The starting design is an antibody Fv set against an EVE domain-containing protein.

Target: MNYWLLKTEPEEYSWDDLIKDKKGIWDGVKGNQALNNISRIQIGDRVFIYHTGKERSIIGTAEITSDPYPDPTEKDNKYLVFQLVPTAKLERPVSLQKIKELANDDSDEEKDILKNWELVRQPRLSIVPVTYEQWKKVIDVSSNGSIR

Starting Fv: VH: DVQLQESGPSLVKPSQTLSLTCSVTGDSLIAVFWSWIRKFPGNRLEYMGYVDPSDDAYYNPSLKSRISITRDTSKNQYYLDLNSVTTEDTATYYCANGQLGYWGQGTLVTVSA VL: DIVLTQSPATLSVTPGNSVSLSCRASQSVEQFLHWYQQKSHESPRLLIKYISELHSGIPSRFRGRGRGTRFRLSINSVETEDFGMYFCQQSFGPVDTFGGGTKLEIK

Co-folded model of the target and the binder:
């Protein structure tokens, strides 16, 4: 089982749209590195849904429900799509700012888990691999909250 | 790990409202859909409906005029109300998450005069 | 609503033999076909999701296959703990539906 983070502009396709649809197709990815990452996605993989723009936050989780396949609306077979269903909302959204703060916090024993993450290092990558440790850290941050 | 538990009466009279509570514990994530399912005598399962984070609910059309699924996030609880019950509503009632990967233990509700 | 028809209704098997259970949908459910086991006095247990993906902790002797409208659950070398009810379920349509079940019993 692999973990991923999927970036979306909420004005184009939001977390709430995925909830309303109950199931969705993730399409429109054009970048070569992102398409290479899609080619490694498998049924049962877990994903974070990340809102770009002003929000810049991880909102919820979803589950991959198909292997990647060529977008039937595209003439070129290199453009891969896949299907997913929403699974859970984070108790608190986890912002990119919070992730960057934790990645640079010398008192945080787990800062290196986040420091090398492609979400932090490659802001233009729209399909981001996530390690199990990164996944757990995000979930922990969402449930504990820094302000509690 | 998520734990779900149904609670409510085990006996309800015909024409009354069946009301059940699902209590959710042990999760740092909030599942986006919470479902109710029932199993009739004779092993038939029926999906009853769900409620989403916006408090919008979707119901099985066979129950639409009688069913209400609601939630109280402050108590981490979800509710089933089924109005105007008959003996044909006798079943074991389960709450579950939207993927039906986590189920409560089930509660038998008998509708009898 | 999407009707799921399971067959046979009852399947008698000697432990150690292999079996296959059928589920047919009234229309395509794509990959949104799932399998559950329910033993006496227990809640349903998710076995397989999305046709063929084993749920966490499920033994590899369980296998799902199919596509579109025709699906099968296979159990290789049935063990005594496998006896009980088996249900298919679809989550493609606006209303989830279950099959009528197959009872797996000792021969």
């Amino acid at each position: 089982m692999n973990y991923w983070l999927l970036k979306t502009e909420p004005e184009e396709y939001s977390w709430d749209d995925l909830i309303k649809d109950k199931k969705g197709i993730w399409d429109g990815v054009k970048g070569n590195q992102a398409l290479n990452n899609i080619s490694r996605i498998q049924i049962g993989d877990r994903v974070f849904i990340y809102h770009t723009g002003k929000e810049r936050s991880i909102i919820g989780t979803a589950e991959i429900t198909s292997d990647p396949y060529p977008d039937p609306t595209e003439k070129d077979n290199k453009y891969l799509v896949f299907q997913l269903v929403p699974t859970a909302k984070l108790e608190r959204p986890v912002s990119l700012q919070k992730i960057k703060e934790l990645a640079n916090d010398d008192s945080d024993e787990e800062k290196d888990i986040l420091k090398n993450w492609e979400l932090v290092r490659q802001p233009r990558l729209s399909i981001v691999p996530v390690t199990y440790e990164q996944w757990k850290k995000v979930i922990d941050v969402s449930s504990n909250g820094s302000i509690r | 790990d998520v734990q779900l538990q149904e609670s409510g009466p085990s006996l309800v009279k015909p024409s009354q409202t069946l009301s059940l509570t699902c209590s959710v514990t042990g999760d740092s994530l909030i599942a986006v859909f919470w479902s109710w399912i029932r199993k009739f005598p004779g092993n038939r399962l029926e999906y009853m409906g769900y409620v989403d984070p916006s408090d919008d609910a979707y119901y099985n059309p066979s129950l639409k005029s009688r069913i209400s699924i609601t939630r109280d996030t402050s108590k981490n609880q979800y509710y089933l109300d089924l109005n105007s019950v008959t003996t044909e509503d006798t079943a074991t009632y389960y709450c579950a998450n939207g993927q039906l990967g986590y189920w409560g233990q089930g509660t038998l509700v008998t509708v009898s005069a | 609503d999407i009707v799921l028809t399971q067959s046979p209704a009852t399947l008698s098997v000697t432990p150690g033999n292999s079996v296959s259970l059928s589920c047919r949908a009234s229309q395509s459910v794509e990959q949104f076909l799932h399998w559950y086991q329910q033993k006496s006095h227990e809640s349903p247990r998710l076995l397989i999701k999305y046709i063929s993906e084993l749920h966490s902790g499920i033994p590899s002797r369980f296998r799902g296959r199919g596509r579109g409208t025709r699906f099968r659950l296979s159990i290789n070398s049935v063990e005594t703990e496998d006896f009980g009810m088996y249900f298919c379920q679809q989550s493609f349509g606006p209303v989830d539906t279950f099959g009528g079940g197959t009872k797996l019993e000792i021969k």

Numbering is sequential along each chain. H: and L: mark the antibody's heavy and light chains, and residues without a prefix belong to the target. All structures and outcomes here are computed, and none has been checked by experiment.

CDR-H1 lies along a target strand, with backbone hydrogen bonds from H:V32 to T87 and H:I30 to K89. Beside it, the light chain covers I43, E63, T65 and K23, with salt bridges from L:K49 to E63 and L:D96 to K22. This design is the first baseline, and each variant is built on and compared with the best so far.

## Variant 1: H:V32E

H:V32E makes predicted binding much weaker, and no reliable pose emerges. The valine sits against W15, I19, P86, T87 and A88. Glutamate would push a charge into this largely nonpolar patch, probably shedding water without finding a partner.

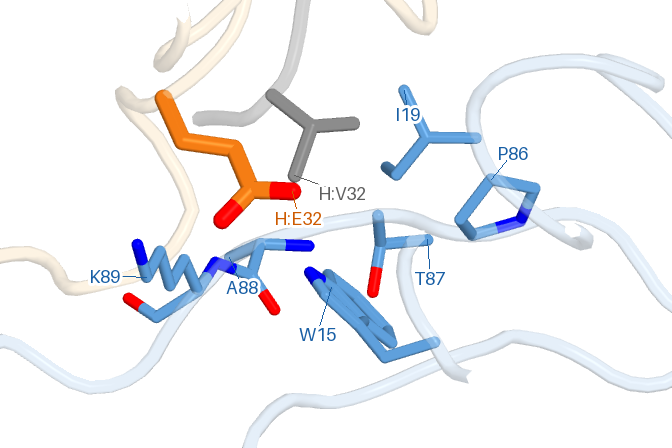
H:V32E laid onto the baseline pose near W15, I19 and T87, with the old side chain gray, the new one orange and the target blue. Only one of the repeated predictions is pictured each time, with dashes for its possible hydrogen bonds; only those that persist from model to model count as bonds in the text.

## Variant 2: H:I30F and L:Y50V

With H:I30F and L:Y50V, predicted binding is far weaker and the pose uncertain. H:I30 bonds to K89 through its backbone, which phenylalanine could also do. Valine, however, cannot reproduce L:Y50's hydrogen bond to E63 or its broad contact with I43 and T65, making it the likelier cause.

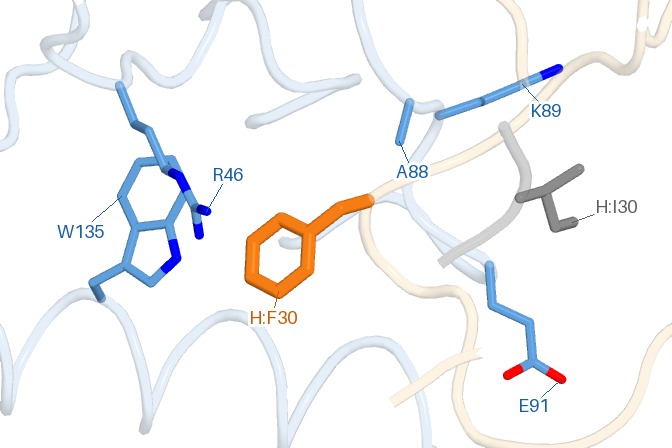
H:I30F overlaid on the baseline pose near A88, K89 and E91.

## Variant 3: H:V32E and L:Q31N

Pairing H:V32E with L:Q31N again gives much weaker predicted binding, with no dependable pose. Asparagine shortens a side chain that hydrogen-bonds to Q83 and the T65 backbone, but the glutamate alone is enough for such a result.

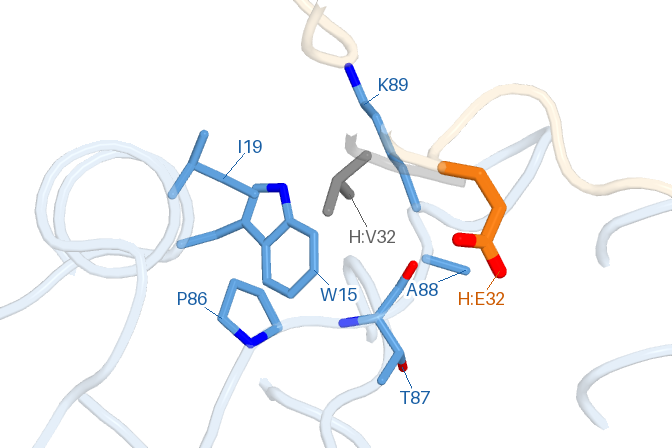
H:V32E overlaid on the baseline pose near W15, I19 and A88.

## Variant 4: L:F32H and L:Y50D

Predicted binding is far weaker for L:F32H with L:Y50D, and the Fv cannot be placed reliably. Histidine makes the ring against K23 and T65 more polar, while aspartate puts a negative charge near E63. Repulsion is plausible, though the two effects cannot be separated.

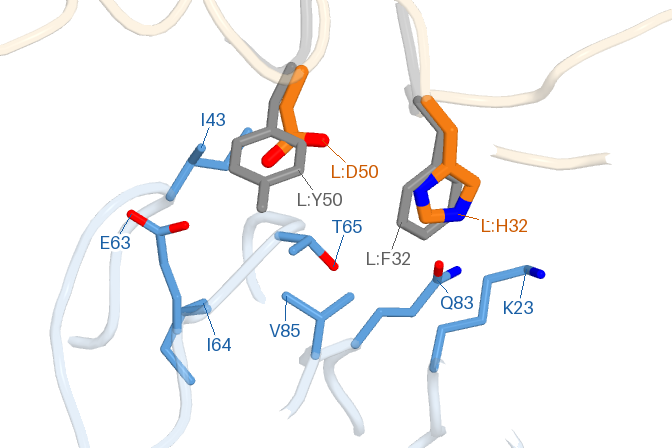
L:Y50D and L:F32H overlaid on the baseline pose near K23, E63 and T65.

## Variant 5: H:Y58E

H:Y58E yields much weaker predicted binding and no trustworthy pose. This CDR-H2 tyrosine has no lasting contact with the target, so the contacts do not explain the result.

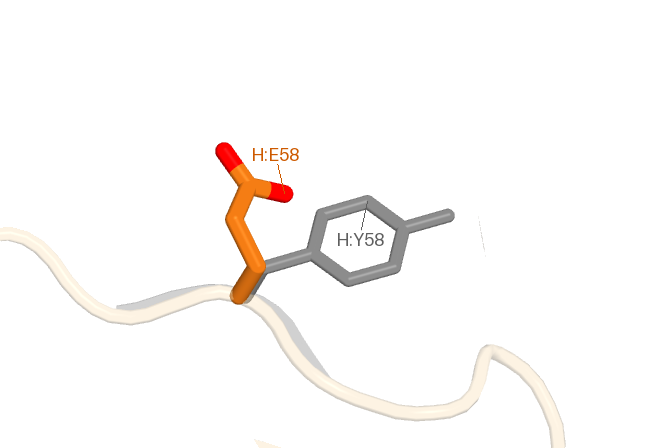
H:Y58E overlaid on the baseline pose, with no target residue close enough to draw.

## Variant 6: L:Y50F

Under L:Y50F, predicted binding is far weaker and the pose unresolved. The ring that lies against I43, E63 and T65 remains, and only the hydroxyl goes. This points to the hydrogen bond with E63, which valine and aspartate would also forfeit.

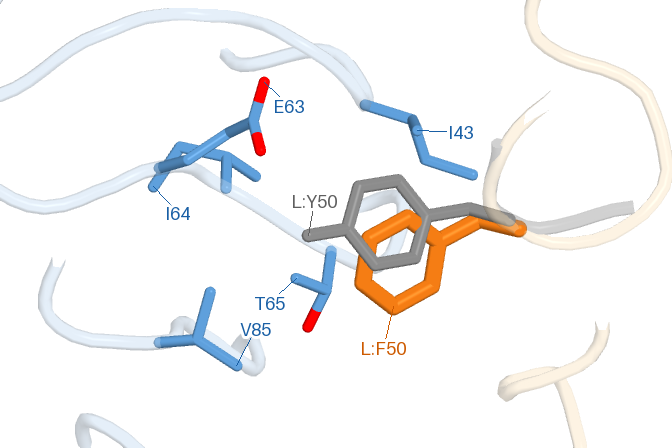
L:Y50F overlaid on the baseline pose near I43, E63 and T65.

## Variant 7: H:S28R and L:F32Y

Together, H:S28R and L:F32Y leave predicted binding much weaker, without a settled pose. A long, charged side chain replaces the serine touching S143, and the ring beside K23 and T65 gains a hydroxyl. This variant cannot tell us which matters.

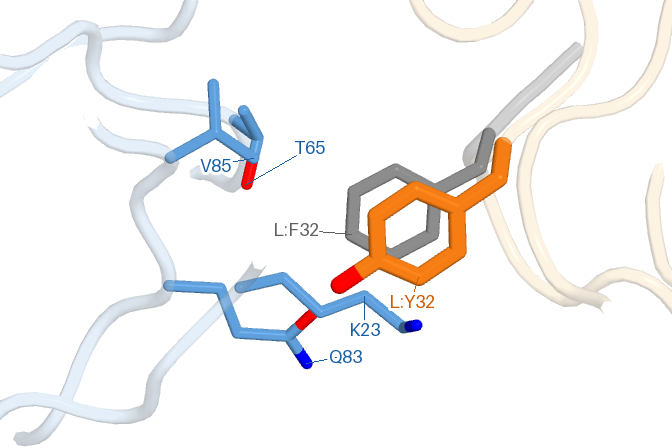
L:F32Y overlaid on the baseline pose near K23, T65 and Q83.

## Variant 8: L:Q31N and L:D96Y

L:Q31N plus L:D96Y makes predicted binding far weaker, and the placement is uncertain. Tyrosine cannot keep the salt bridge to K22, and asparagine may fall short of Q83. Either loss could contribute.

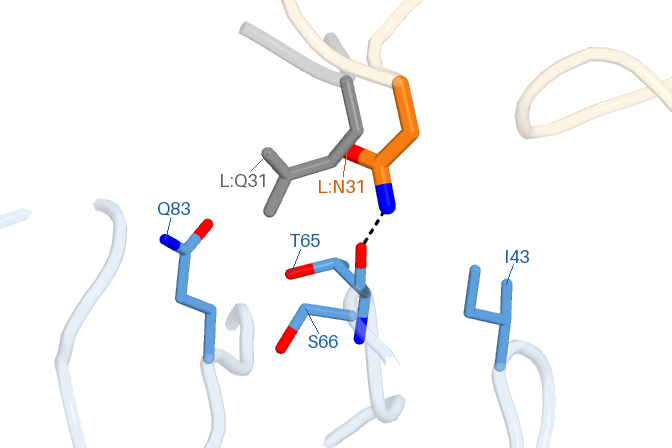
L:Q31N near T65, S66 and Q83.

## Variant 9: H:Y50L and L:F92Y

For H:Y50L with L:F92Y, predicted binding is weaker. H:Y50 only grazes K22, and leucine makes no lasting contact. L:Y92 keeps the backbone hydrogen bond to K23 but loses phenylalanine's packing there. Thinner contact with both lysines may be the cost.

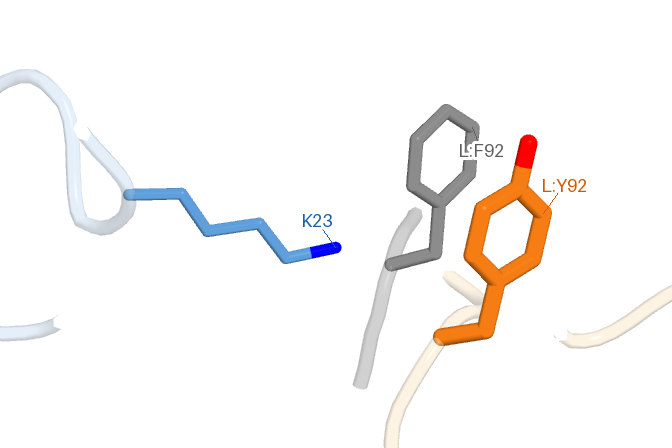
L:F92Y beside K23.

## Variant 10: H:A31Y and H:Q99Y

H:A31Y and H:Q99Y make predicted binding stronger. H:A31 merely brushes T87 and A88, whereas tyrosine rests on A88. In CDR-H3, glutamine's contact with T87 gives way to a ring against V85 and P86. Although H:L29 loses touch with L90, the rings probably cover this nonpolar stretch better. Neither earns sole credit, and both enter the baseline.

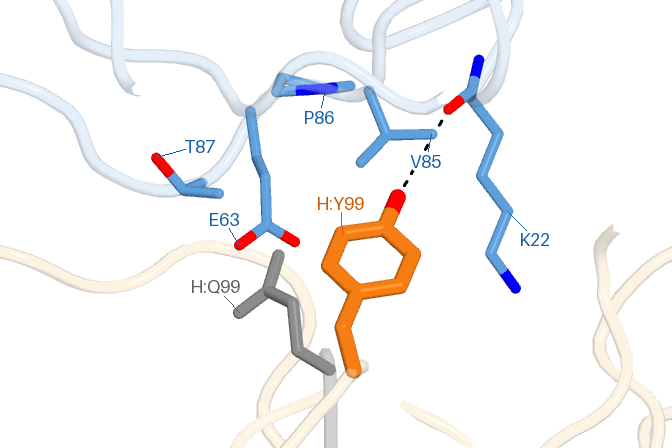
H:Q99Y near V85, P86 and T87.

## Variant 11: L:Q31N

On its own, L:Q31N gives weaker predicted binding. Asparagine keeps the hydrogen bond to the T65 backbone but loses the one to Q83, and L:S91's backbone bond to K23 also disappears. One methylene shorter, the side chain seems unable to span both partners.

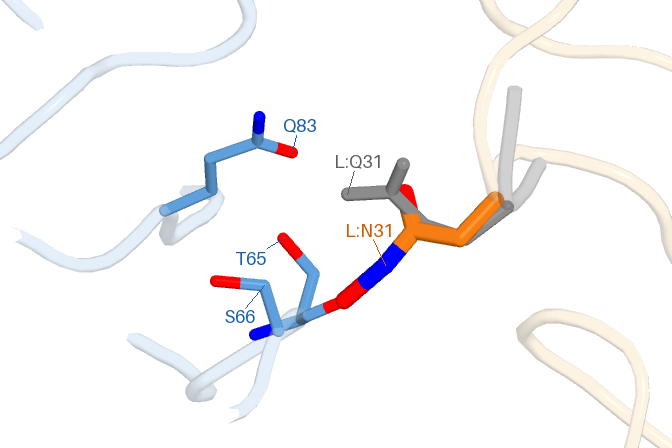
L:Q31N near T65, S66 and Q83.

## Variant 12: L:E53A and L:P94D

Predicted binding is stronger with L:E53A and L:P94D. Alanine touches I43 as glutamate does, perhaps sparing a charge an unfavorable neighbor. Neither residue at L:94 holds a target contact. Elsewhere, H:L29 regains L90 and L:K49 settles against E63, while H:D52 leaves I19 and L:F92 loses its backbone bond to K23. These mixed shifts offer no clear explanation. Both changes carry forward.

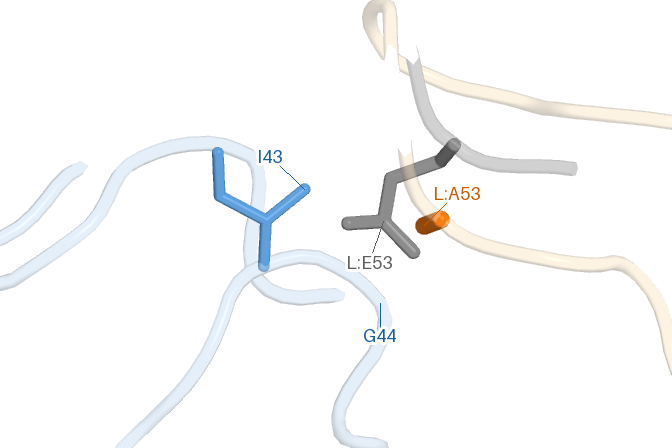
L:E53A near I43 and G44.

## Variant 13: L:Q31N and L:F32Y

Combining L:Q31N with L:F32Y results in weaker predicted binding. Tyrosine keeps K23 and T65, reaches V85, and hydrogen-bonds to T65 and Q83. Yet asparagine again loses Q83, along with its packing against T65, while H:F33 leaves K22 and L:S91 loses its bond to K23. The tyrosine's extra contacts apparently do not compensate.

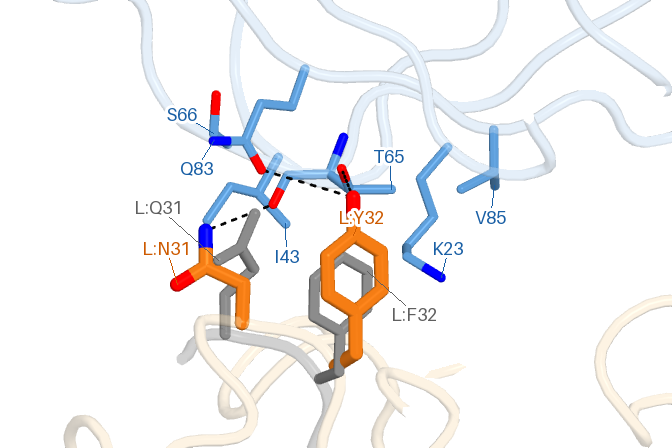
L:F32Y and L:Q31N near K23, T65, Q83 and V85.

## Variant 14: H:V32E and H:Y99M

H:V32E with H:Y99M leaves predicted binding much weaker, and no credible pose is found. Methionine gives up a ring that now covers V85, P86 and T87 and hydrogen-bonds to the P86 backbone. Its effect is obscured by the glutamate, which again faces the nonpolar W15 and I19.

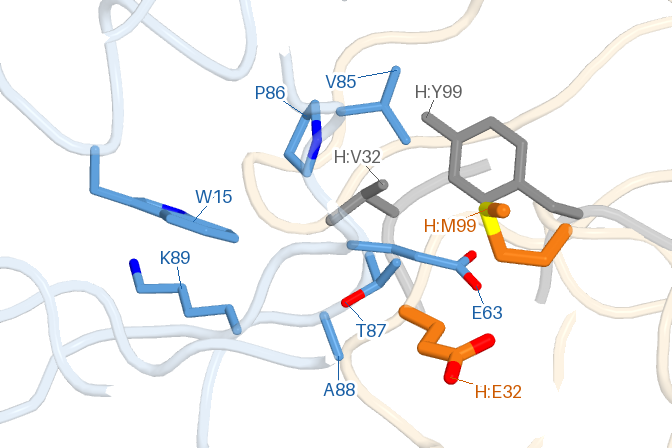
H:V32E and H:Y99M overlaid on the baseline pose near W15, V85, P86 and T87.

## Variant 15: H:S28R

H:S28R alone makes predicted binding stronger. In this baseline, serine touches E91 and S143 and shares a backbone hydrogen bond with E91. Arginine instead lies against I139 and I147, forms a salt bridge with D140 and hydrogen-bonds to the G145 backbone. Nearby, H:L29 gains I139, and H:D27 and H:N76 bond to R148.

A long aliphatic stem with a positive tip seems well suited to gathering in the target's C-terminal end. That casts suspicion on L:F32Y in variant 7, although the baseline has changed since. H:R28 joins the baseline.

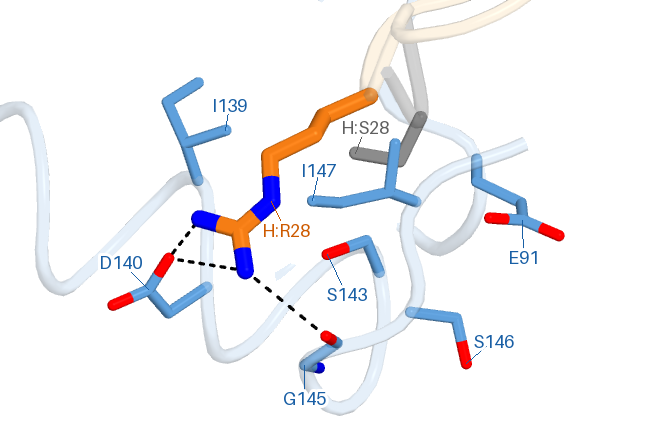
H:S28R near I139, D140, G145 and I147.

## Variant 16: L:Q31E

With L:Q31E, predicted binding is far weaker. Glutamate still touches T65 but loses the hydrogen bonds to its backbone and to Q83. It has glutamine's length without the amide hydrogens, suggesting that this site needs a donor. Farther away, the bonds from H:D27 and H:N76 to R148 and from H:R28 to G145 also vanish.

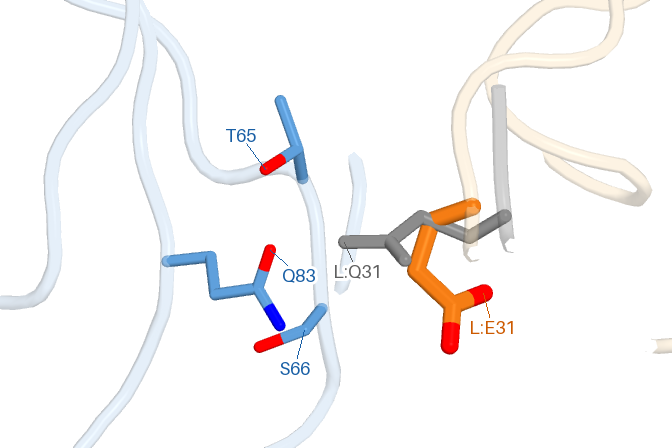
L:Q31E near T65, S66 and Q83.

## The final design

The best design is variant 15, carrying H:S28R, H:A31Y, H:Q99Y, L:E53A and L:P94D. Its modelled interface is confident, and its predicted binding is much stronger than at the start.

Final Fv: VH: DVQLQESGPSLVKPSQTLSLTCSVTGDRLIYVFWSWIRKFPGNRLEYMGYVDPSDDAYYNPSLKSRISITRDTSKNQYYLDLNSVTTEDTATYYCANGYLGYWGQGTLVTVSA VL: DIVLTQSPATLSVTPGNSVSLSCRASQSVEQFLHWYQQKSHESPRLLIKYISALHSGIPSRFRGRGRGTRFRLSINSVETEDFGMYFCQQSFGDVDTFGGGTKLEIK

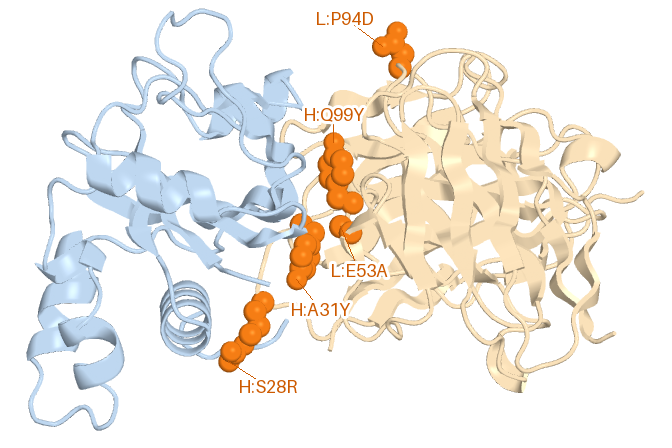
The final complex, with the target pale blue, the Fv pale orange and the changed side chains as orange spheres.

## What this target wants

The predictions favor a CDR-H1 that pairs its backbone with T87 and K89, with nonpolar valine at H:32 facing I19 and A88. Tyrosines at H:31 and H:99, tested as a pair, cover A88 and V85, while arginine at H:28 reaches D140 across I139 and I147.

On the light chain, they favor L:Y50 with its hydroxyl for E63, and L:Q31 with the length and donor group to bridge T65 and Q83. Alanine at L:53 and aspartate at L:94 are supported only together. The changes to avoid are glutamate at H:32 or H:58, loss of the L:Y50 hydroxyl, and a shorter or acidic side chain at L:31.